# A nanobody against a bacterial UPF0235 protein

The target is the bacterial UPF0235 protein SAMN05660330_00324. The site considered here spans several β-strands and their adjoining loops, and the binder is a nanobody (VHH) of 126 residues.

Target sequence: MPYLQSCKNGGVILELHVQPKASRTQISGLYGERLKVAVGSPPVDGKANKEIVSFFAKLLGVSKKNVEVVSGHKSRQKVVAVAGVAETAVRAQVKESMSCAG

Starting nanobody: QVQLQESGGGLVQAGGSLRLSCAASGSNIRVIYMGWYRQAPGKEREFVAGILERGGAGYADSVKGRFTISRDNAKNTVYLQMNSLKPEDTAVYYCAVDAVPAGADVVPVSDFYDYWGQGTQVTVSS

The predicted pose of the binder on its target:
């Protein structure tokens, strides 16, 4: 999973490719080495970032404060940092989400 | 380009408290994650607590309810308040920081900076 890394100092980093105009926020596969995430709002919009934060907080069972967009706030290429969850748990949840996207 | 200065370690009786500090100094960086790890003799380094720029924090199960992490973004400083200390908490505690260049919106993960402190000894006597 090249899109998912532990920081050497803790935390989990997810590299995303964000696609707009979806009916709901979801993991929709891969785009190169990035995790493809569909959102309703345009990627340049603060609403898209909020949708991504809400989606991953729910998926990973953490508070929204524990999920931050740390790069690409106005770009399709975003980086998300997550605190308070083990990397192995993140890998499992992402894998499960892609298996159900059939 | 970033220097970390840890302080606050020492010797304390079981049940006591210590507060660790770690200040990150450097220019043109935005600190996105700060955390604490610890390593006891003969054991692997383990995660203790971490905190994101906006205050979202996570803790290892062994310290939940006893330790509190906080940060002062104006000073790029992270704190670990350690209460109800146990002999099992004896370790060298390391500050850890992830940072990105300030001002850039799109920063690839390959351009993230990660830094480690030198460590500060915490010894809890019974």
């Amino acid at each position: 999973m090249p899109y998912l890394q532990s920081c050497k100092n803790g935390g989990v980093i997810l590299e995303l490719h964000v696609q707009p105009k979806a009916s709901r926020t979801q993991i929709s596969g891969l785009y190169g080495e990035r995790l493809k995430v569909a959102v309703g709002s345009p990627p340049v919009d603060g609403k898209a970032n909020k949708e991504i934060v809400s989606f991953f907080a729910k998926l990973l069972g953490v508070s929204k404060k524990n999920v931050e967009v740390v790069s690409g706030h106005k770009s399709r290429q975003k980086v998300v940092a997550v605190a308070g969850v083990a990397e192995t748990a993140v890998r499992a949840q992402v894998k499960e989400s892609m298996s159900c996207a059939g | 380009q970033v220097q970390l200065q840890e302080s606050g370690g020492g010797l304390v009786q079981a049940g006591g408290s210590l507060r660790l500090s770690c200040a990150a100094s450097g220019s043109n960086i935005r600190v996105i994650y700060m955390g604490w790890y610890r390593q006891a003799p003969g054991k692997e380094r383990e995660f203790v607590a971490g905190i994101l720029e906006r205050g979202g924090a996570g803790y290892a199960d062994s310290v939940k309810g006893r330790f509190t992490i906080s940060r002062d973004n104006a000073k790029n400083t992270v704190y670990l308040q350690m209460n109800s200390l146990k002999p099992e908490d004896t370790a060298v505690y390391y500050c850890a920081v992830d940072a990105v260049p300030a001002g850039a919106d799109v920063v690839p993960v390959s351009d993230f900076y990660d830094y480690w402190g030198q460590g500060t000894q915490v010894t809890v006597s019974s």

All structures and binding effects described here are predicted, not measured. Residues are numbered sequentially along each chain rather than by an antibody scheme. Every substitution is in the nanobody, and each mutant is compared with the parent, the best design up to that point.

## 1. Phenylalanine 112 to glutamate

Phe112, in CDR3, rests against the target's Val70 and Val79. In the glutamate mutant, the binder's predicted hold on the target is far weaker. No reliable bound arrangement emerges, probably because a carboxylate is costly to bury against two valines and cannot replace the ring's nonpolar surface. The parent stays.

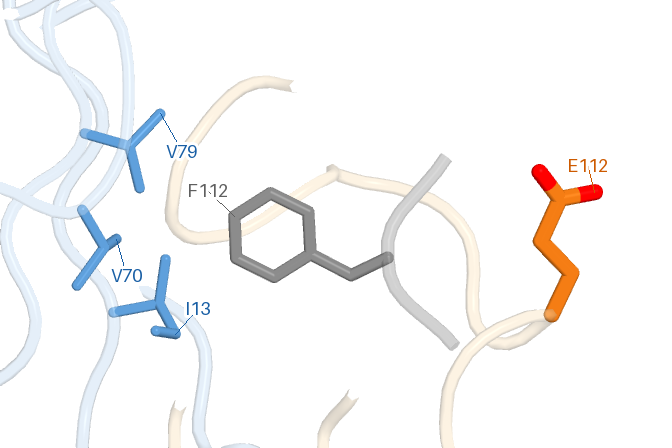
Phenylalanine 112 to glutamate, overlaid on the parent's pose, with the old side chain gray, the new one orange and the target's Ile13, Val70 and Val79 blue. In every panel, a dashed line is a polar contact in that particular model; a bond that most other predictions lack is treated as absent in the text.

## 2. Aspartate 98 to leucine

Asp98, in CDR3, touches the target's Cys7 and hydrogen-bonds to its Asn9. The leucine mutant's modelled grip is tighter than before, and it becomes the parent. Leu98 keeps the Cys7 contact, although the hydrogen bond disappears, as does a salt bridge from binder Asp114 to target Lys8. A somewhat larger side chain may fit this spot better, but the contacts alone do not explain the gain.

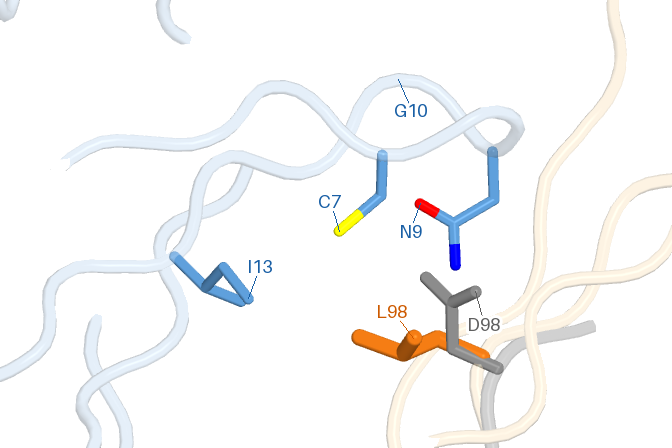
Aspartate 98 to leucine, with the target's Cys7, Asn9, Gly10 and Ile13.

## 3. Glycine 56 to histidine

Gly56, in CDR2, only grazes the target's Lys65, Asn66 and Ala83. With histidine here, binding is predicted to be severely compromised, so glycine stays. The mutant cannot be placed on the target with confidence. The loop may need glycine's small size or its unusual range of backbone angles.

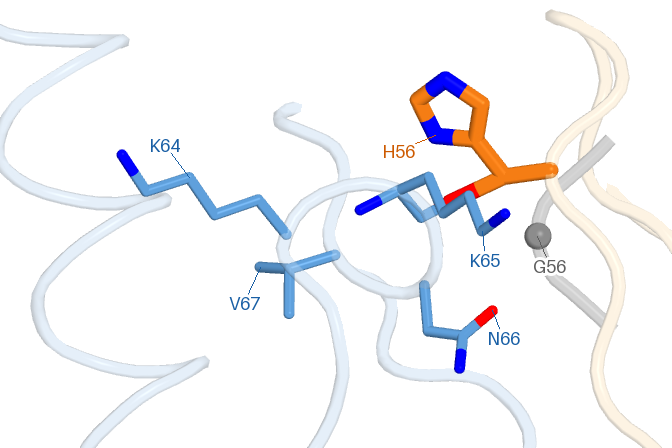
Glycine 56 to histidine, beside target residues Lys64 through Val67.

## 4. Arginine 54 to leucine

Arg54, in CDR2, lies against the target's Glu68 and hydrogen-bonds to it through the binder's backbone. Consider leucine, which tends to leave computed binding alone. Both contacts persist, suggesting that neither requires arginine's positive charge. The parent is retained.

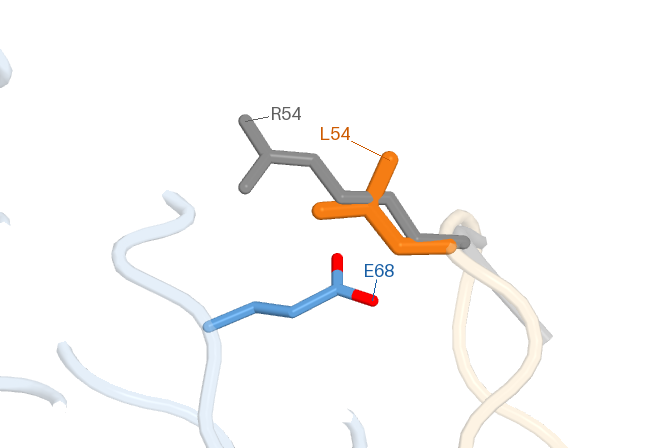
Arginine 54 to leucine, with the target's Glu68.

## 5. Leucine 52 to phenylalanine

Leu52, in CDR2, sits among the target's Asn66, Glu68, Ala81 and Ala83. Phenylalanine here weakens predicted affinity and is not kept. The ring additionally reaches target Val82, but binder Glu53 and Arg54 lose their backbone hydrogen bonds to Glu68, and binder Tyr33 leaves target Gly11. The extra bulk plausibly pushes CDR2 out of position.

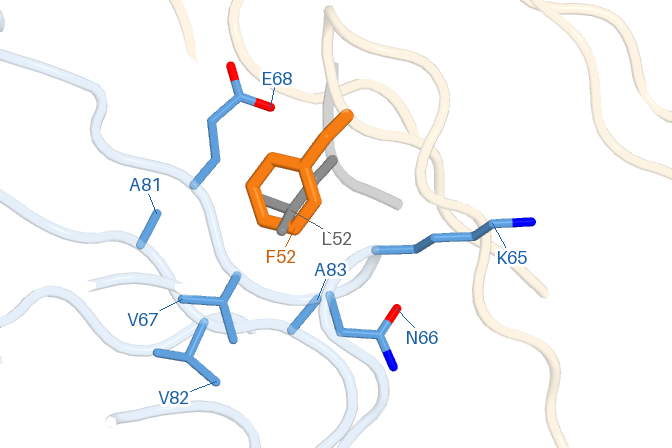
Leucine 52 to phenylalanine, among the target's Asn66, Glu68, Ala81, Val82 and Ala83.

## 6. Leucine 52 to isoleucine

This substitution replaces the same leucine, in the same patch, with its β-branched isomer. The model suggests that affinity stays about where it was, and the parent is unchanged.

Ile52 touches the same target residues. Binder Glu53 and Arg54 again lose their backbone bonds to Glu68, but Arg54 now meets target Lys65 and bonds to the backbone of target Val67. Binder Arg30 trades its hydrogen bond to target Val70 for a salt bridge with Glu68. With the packing preserved, these exchanges seem to cancel.

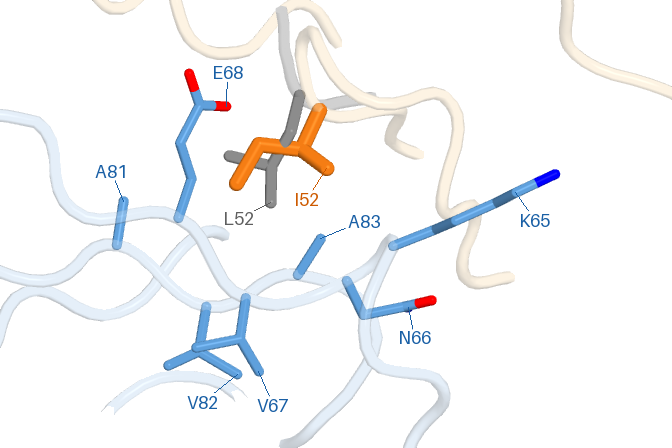
Leucine 52 to isoleucine, with target residues Lys65 through Glu68 and Ala81 through Ala83.

## 7. Leucine 52 to asparagine

Asparagine puts a polar amide where Leu52 meets the target's Asn66, Glu68, Ala81 and Ala83. In this mutant, the binder's computed hold is weaker, and leucine stays. Asn52 hydrogen-bonds to the backbone of target Lys65 but gives up leucine's packing, while neighbouring contacts with Glu68 rearrange. A polar bond apparently cannot replace a well-fitted aliphatic group here.

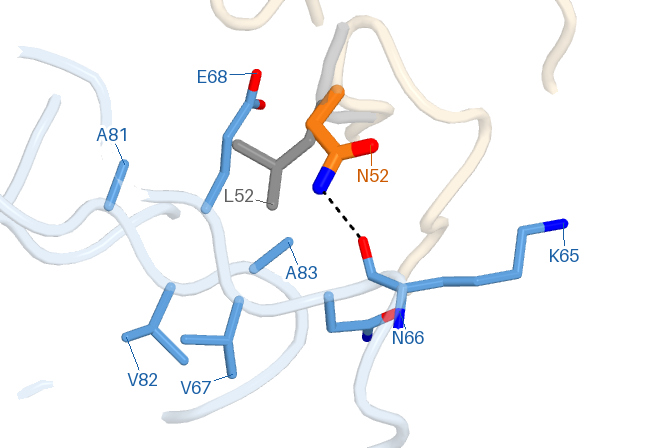
Leucine 52 to asparagine, near the target's Lys65, Asn66, Glu68, Ala81 and Ala83.

## 8. Arginine 54 to aspartate

This substitution reverses the charge of the CDR2 residue that leans on the target's Glu68. The mutant's predicted grip is far looser than before, and it is set aside. No dependable complex is obtained. Since leucine is tolerated, the likely trouble is the added negative charge, close to both target Glu68 and the binder's own Glu53.

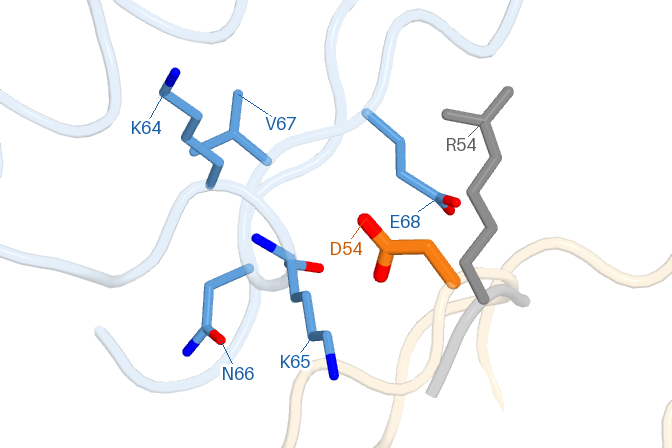
Arginine 54 to aspartate, beside target residues Lys64 through Glu68.

## 9. Valine 106 to leucine

Val106, in CDR3, brushes the target's Ser71, Gly72 and Ser75. With leucine in its place, binding is expected to be essentially untouched. The longer side chain reaches target Gln77, but this contact may be too peripheral to matter. The parent keeps valine.

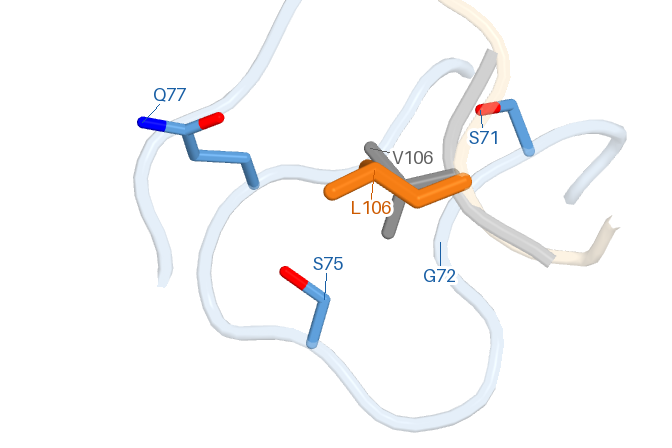
Valine 106 to leucine, with the target's Ser71, Gly72, Ser75 and Gln77.

## 10. Alanine 96 to glycine

Ala96, at the base of CDR3, presses against the target's Asn9. Consider glycine, which tends to improve modelled binding; this mutant becomes the parent. Gly96 hardly reaches Asn9, so no added contact accounts for the gain. Removing the methyl group may give the target's loop more room to settle.

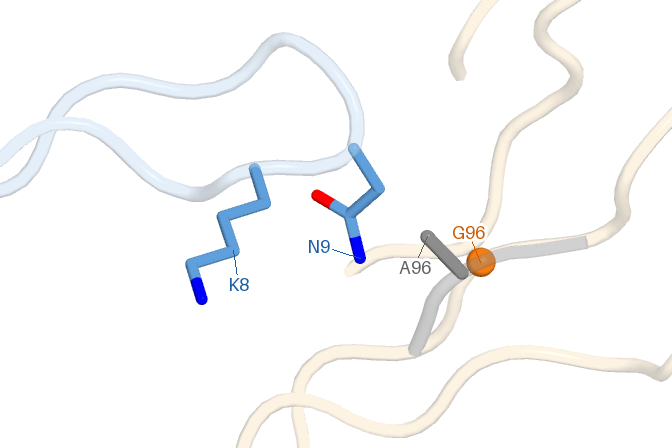
Alanine 96 to glycine, with the target's Lys8 and Asn9.

## 11. Glycine 56 to proline

Gly56, which skims the target's Lys65, Asn66 and Ala83, now gives way to a rigid ring. The substitution greatly weakens predicted affinity and is dropped. Pro56 makes only a glancing contact with Lys65. Farther away, binder Tyr33 leaves target Gly10 and Gly11, and binder Tyr37 loses its hydrogen bond to Gly10. Together with the histidine result, this suggests that glycine permits a CDR2 shape on which the wider interface depends.

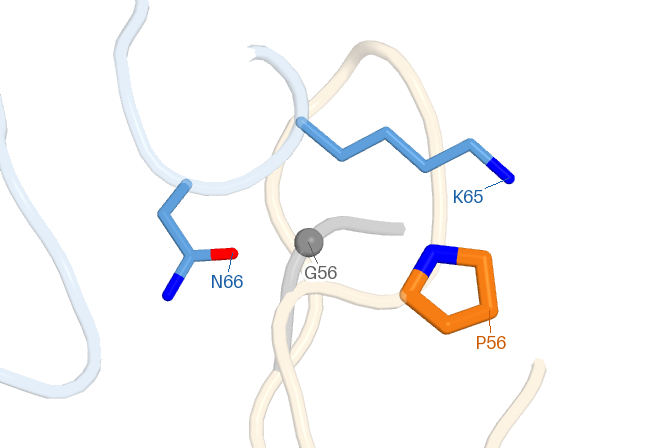
Glycine 56 to proline, with the target's Lys65 and Asn66.

## 12. Glutamate 53 to histidine, glycine 58 to asparagine, aspartate 105 to leucine

In CDR2, Glu53 bonds through its backbone to the like-charged target Glu68, and Gly58 lightly touches target Asn66 and Gly84. In CDR3, Asp105 forms a hydrogen-bond network with the target's Ser71 through Lys74. The model suggests that these substitutions leave affinity far lower than before, so the parent stands.

His53 scarcely meets Glu68, Asn58 rests on Gly84, and Leu105 keeps only a backbone-to-backbone bond with Gly72. Binder Ala57 also loses its backbone bond to Asn66. A disturbed CDR2 is one possible cause, but no single substitution can be blamed.

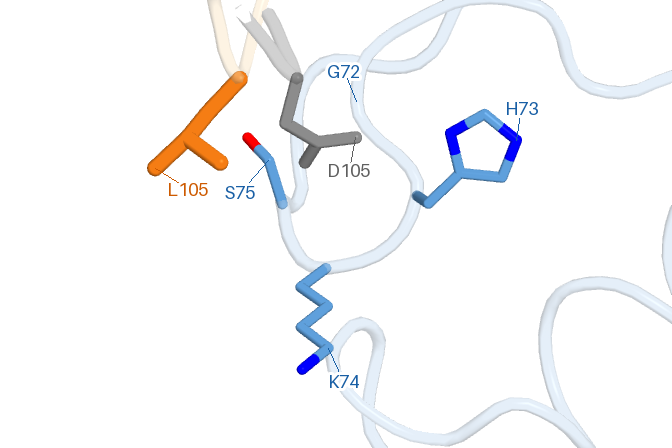
Aspartate 105 to leucine, with the target's Gly72, His73, Lys74 and Ser75.

## 13. Tyrosine 33 to threonine, leucine 98 to glutamate, aspartate 105 to glutamate

Tyr33, in CDR1, covers the target's Asn9, Gly10, Gly11 and Ala83 and bonds to the Asn9 backbone. Leu98 touches target Cys7 and Ile13, while Asp105 engages target Ser71 through Lys74. In the triple mutant, the binder's predicted hold is stronger, and all three substitutions pass into the parent.

Thr33 touches only Asn9, and Glu105 retains only the backbone bond with target Gly72. Glu98 keeps leucine's contacts, adds packing against target Lys8 and hydrogen-bonds to that residue's backbone. In the binder's framework, Tyr37 moves its hydrogen bond from the backbone of Gly10 to that of Cys7, and Phe47 meets Asn9. A better fit around this target loop may outweigh the losses, though the credit belongs to the set.

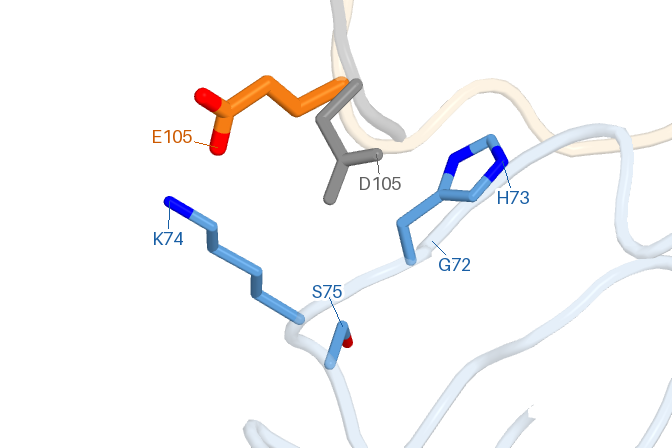
Aspartate 105 to glutamate, with the target's Gly72, His73, Lys74 and Ser75.

## 14. Glycine 50 to leucine, arginine 54 to asparagine, glycine 96 to glutamate

Gly50, in CDR2, just reaches the target's Asn9, and Gly96 its Lys8; Arg54 lies on target Glu68. The mutant's computed grip is far looser than before, and it is not carried forward.

Leu50 only skirts target Cys7, Gly10 and Gly11, and Glu96 finds no steady partner. Asn54 keeps the Glu68 contacts and bonds to the backbone of target Lys65. Meanwhile, binder Thr33 loses Asn9, and binder Leu52 loses target Val67 and Glu68. Filling two glycine positions may crowd the target's loop, although the effects cannot be separated.

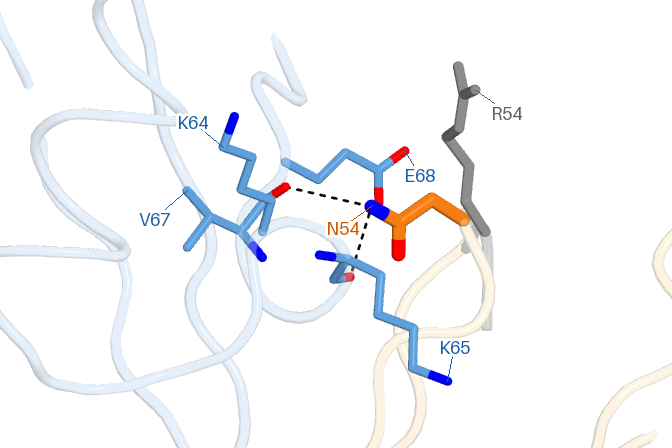
Arginine 54 to asparagine, with the target's Lys64, Lys65, Val67 and Glu68.

## 15. Arginine 54 to asparagine, glycine 58 to glutamine, valine 107 to phenylalanine

Arg54 contacts the target's Glu68, Gly58 grazes its Ala83 and Gly84, and Val107, in CDR3, bonds through its backbone to target Ser71. With all three replaced, binding is expected to be badly compromised, and the parent remains. No trustworthy pose results, so contacts cannot identify the cause. Added bulk at binder position 58 or 107 is one possibility.

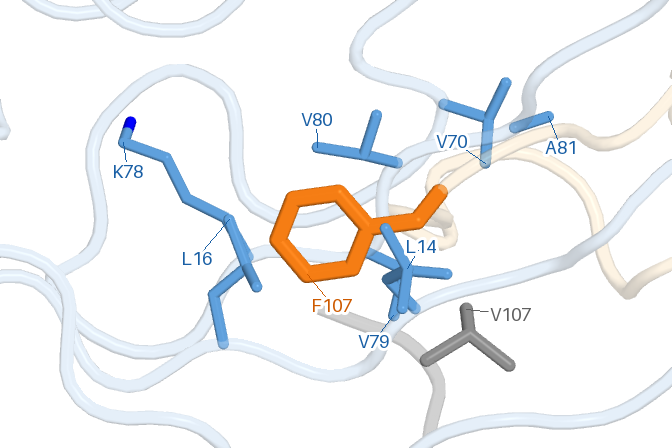
Valine 107 to phenylalanine, overlaid on the parent's pose, with target residues including Leu14, Leu16, Val70 and Val79.

## 16. Valine 106 to tyrosine

Val106 lies at the fringe of the target's Ser71, Gly72, Ser75 and Gln77. Consider tyrosine, which tends to leave predicted binding alone. Tyr106 hydrogen-bonds to target Arg34 and lies against target Gly72, Gln77 and Lys78, while binder Glu105 gains bonds to the backbone of target His73 and Lys74. As with leucine, extra contacts bring no clear benefit, perhaps because they merely replace interactions with water. The parent is unchanged.

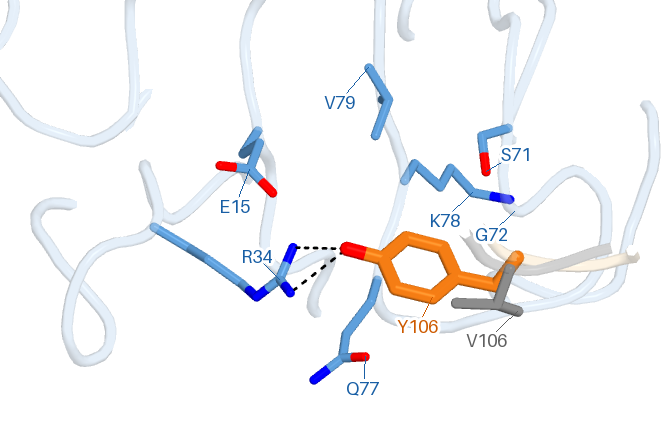
Valine 106 to tyrosine, with target residues including Arg34, Gly72, Gln77 and Lys78.

## 17. Phenylalanine 112 to threonine

In the current parent, Phe112 covers the target's Ile13 and Val79. Threonine here weakens modelled affinity and is not adopted. Thr112 makes no lasting contact, and new interactions elsewhere do not compensate: binder Glu98 forms a salt bridge with target Lys8, and binder Val109 touches target Gln5. Like the glutamate result, this points to a need for a large nonpolar side chain.

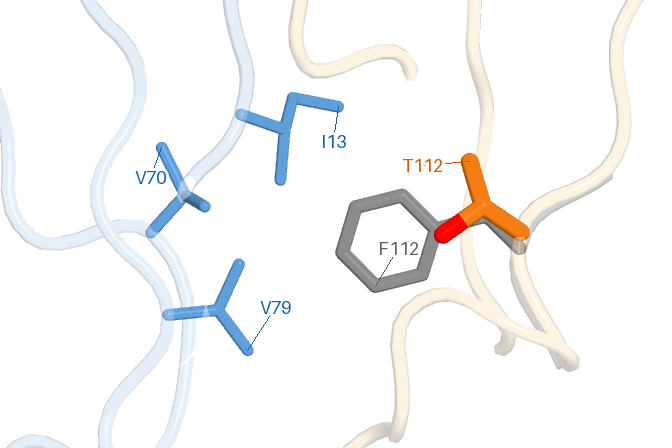
Phenylalanine 112 to threonine, with the target's Ile13, Val70 and Val79.

## 18. Isoleucine 32 to leucine, glycine 35 to glutamate, isoleucine 51 to tyrosine

In CDR1, Ile32 rests on the target's Val70 and Gly35 brushes its Lys8. Ile51, in CDR2, makes slight contact with target Asn9. The model suggests that these substitutions leave affinity far lower than before, and the parent is kept. No convincing complex is found. Larger residues at binder positions 35 and 51 might crowd the target's loop or disturb the nanobody's own packing, but the cause is unresolved.

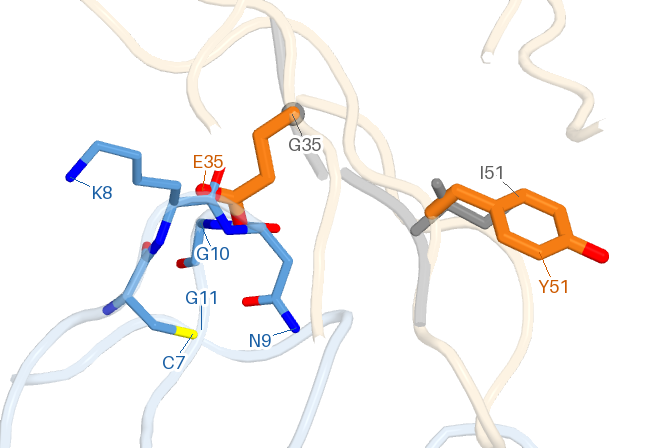
Glycine 35 to glutamate and isoleucine 51 to tyrosine, overlaid on the parent's pose, with target residues Cys7 through Gly11.

## The resulting design and the target's preferences

The best design overall is mutant 13. Relative to the start, it changes tyrosine 33 to threonine, alanine 96 to glycine, aspartate 98 to glutamate (by way of leucine) and aspartate 105 to glutamate. Its predicted binding is far better than the starting nanobody's, and its interface is modelled with confidence.

Final sequence: QVQLQESGGGLVQAGGSLRLSCAASGSNIRVITMGWYRQAPGKEREFVAGILERGGAGYADSVKGRFTISRDNAKNTVYLQMNSLKPEDTAVYYCGVEAVPAGAEVVPVSDFYDYWGQGTQVTVSS

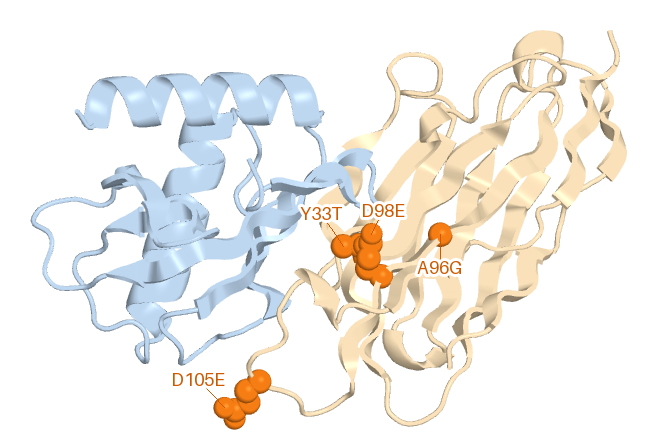
The whole final complex, with the target pale blue, the binder pale orange and the side chains that differ from the start as orange spheres.

On the target's strands, the predictions favor two nonpolar anchors from the binder. One is a large side chain at position 112, here phenylalanine, over target Ile13 and Val79. The other is leucine or isoleucine at 52, beside target Ala81 and Ala83, where both phenylalanine and asparagine fare worse. Backbone hydrogen bonds from binder positions 54, 57, 105 and 107 flank these anchors. Position 54 accepts arginine or leucine, and position 56 appears to need glycine.

Around the target's Cys7 to Gly10 segment, the predictions favor glycine at binder position 96 and a side chain larger than aspartate at 98. Leucine there helps on its own, whereas glutamate is supported only together with binder Thr33 and Glu105.

The predictions disfavor an acidic residue at binder position 112 or at 54, next to target Glu68. They also disfavor every tested combination that enlarges binder Gly35, Gly50, Gly58 or Gly96, though none isolates the cause, and they show no clear reward for extra contacts from position 106. Overall, they favor a binder that covers the target's nonpolar patches and leaves room for its loops.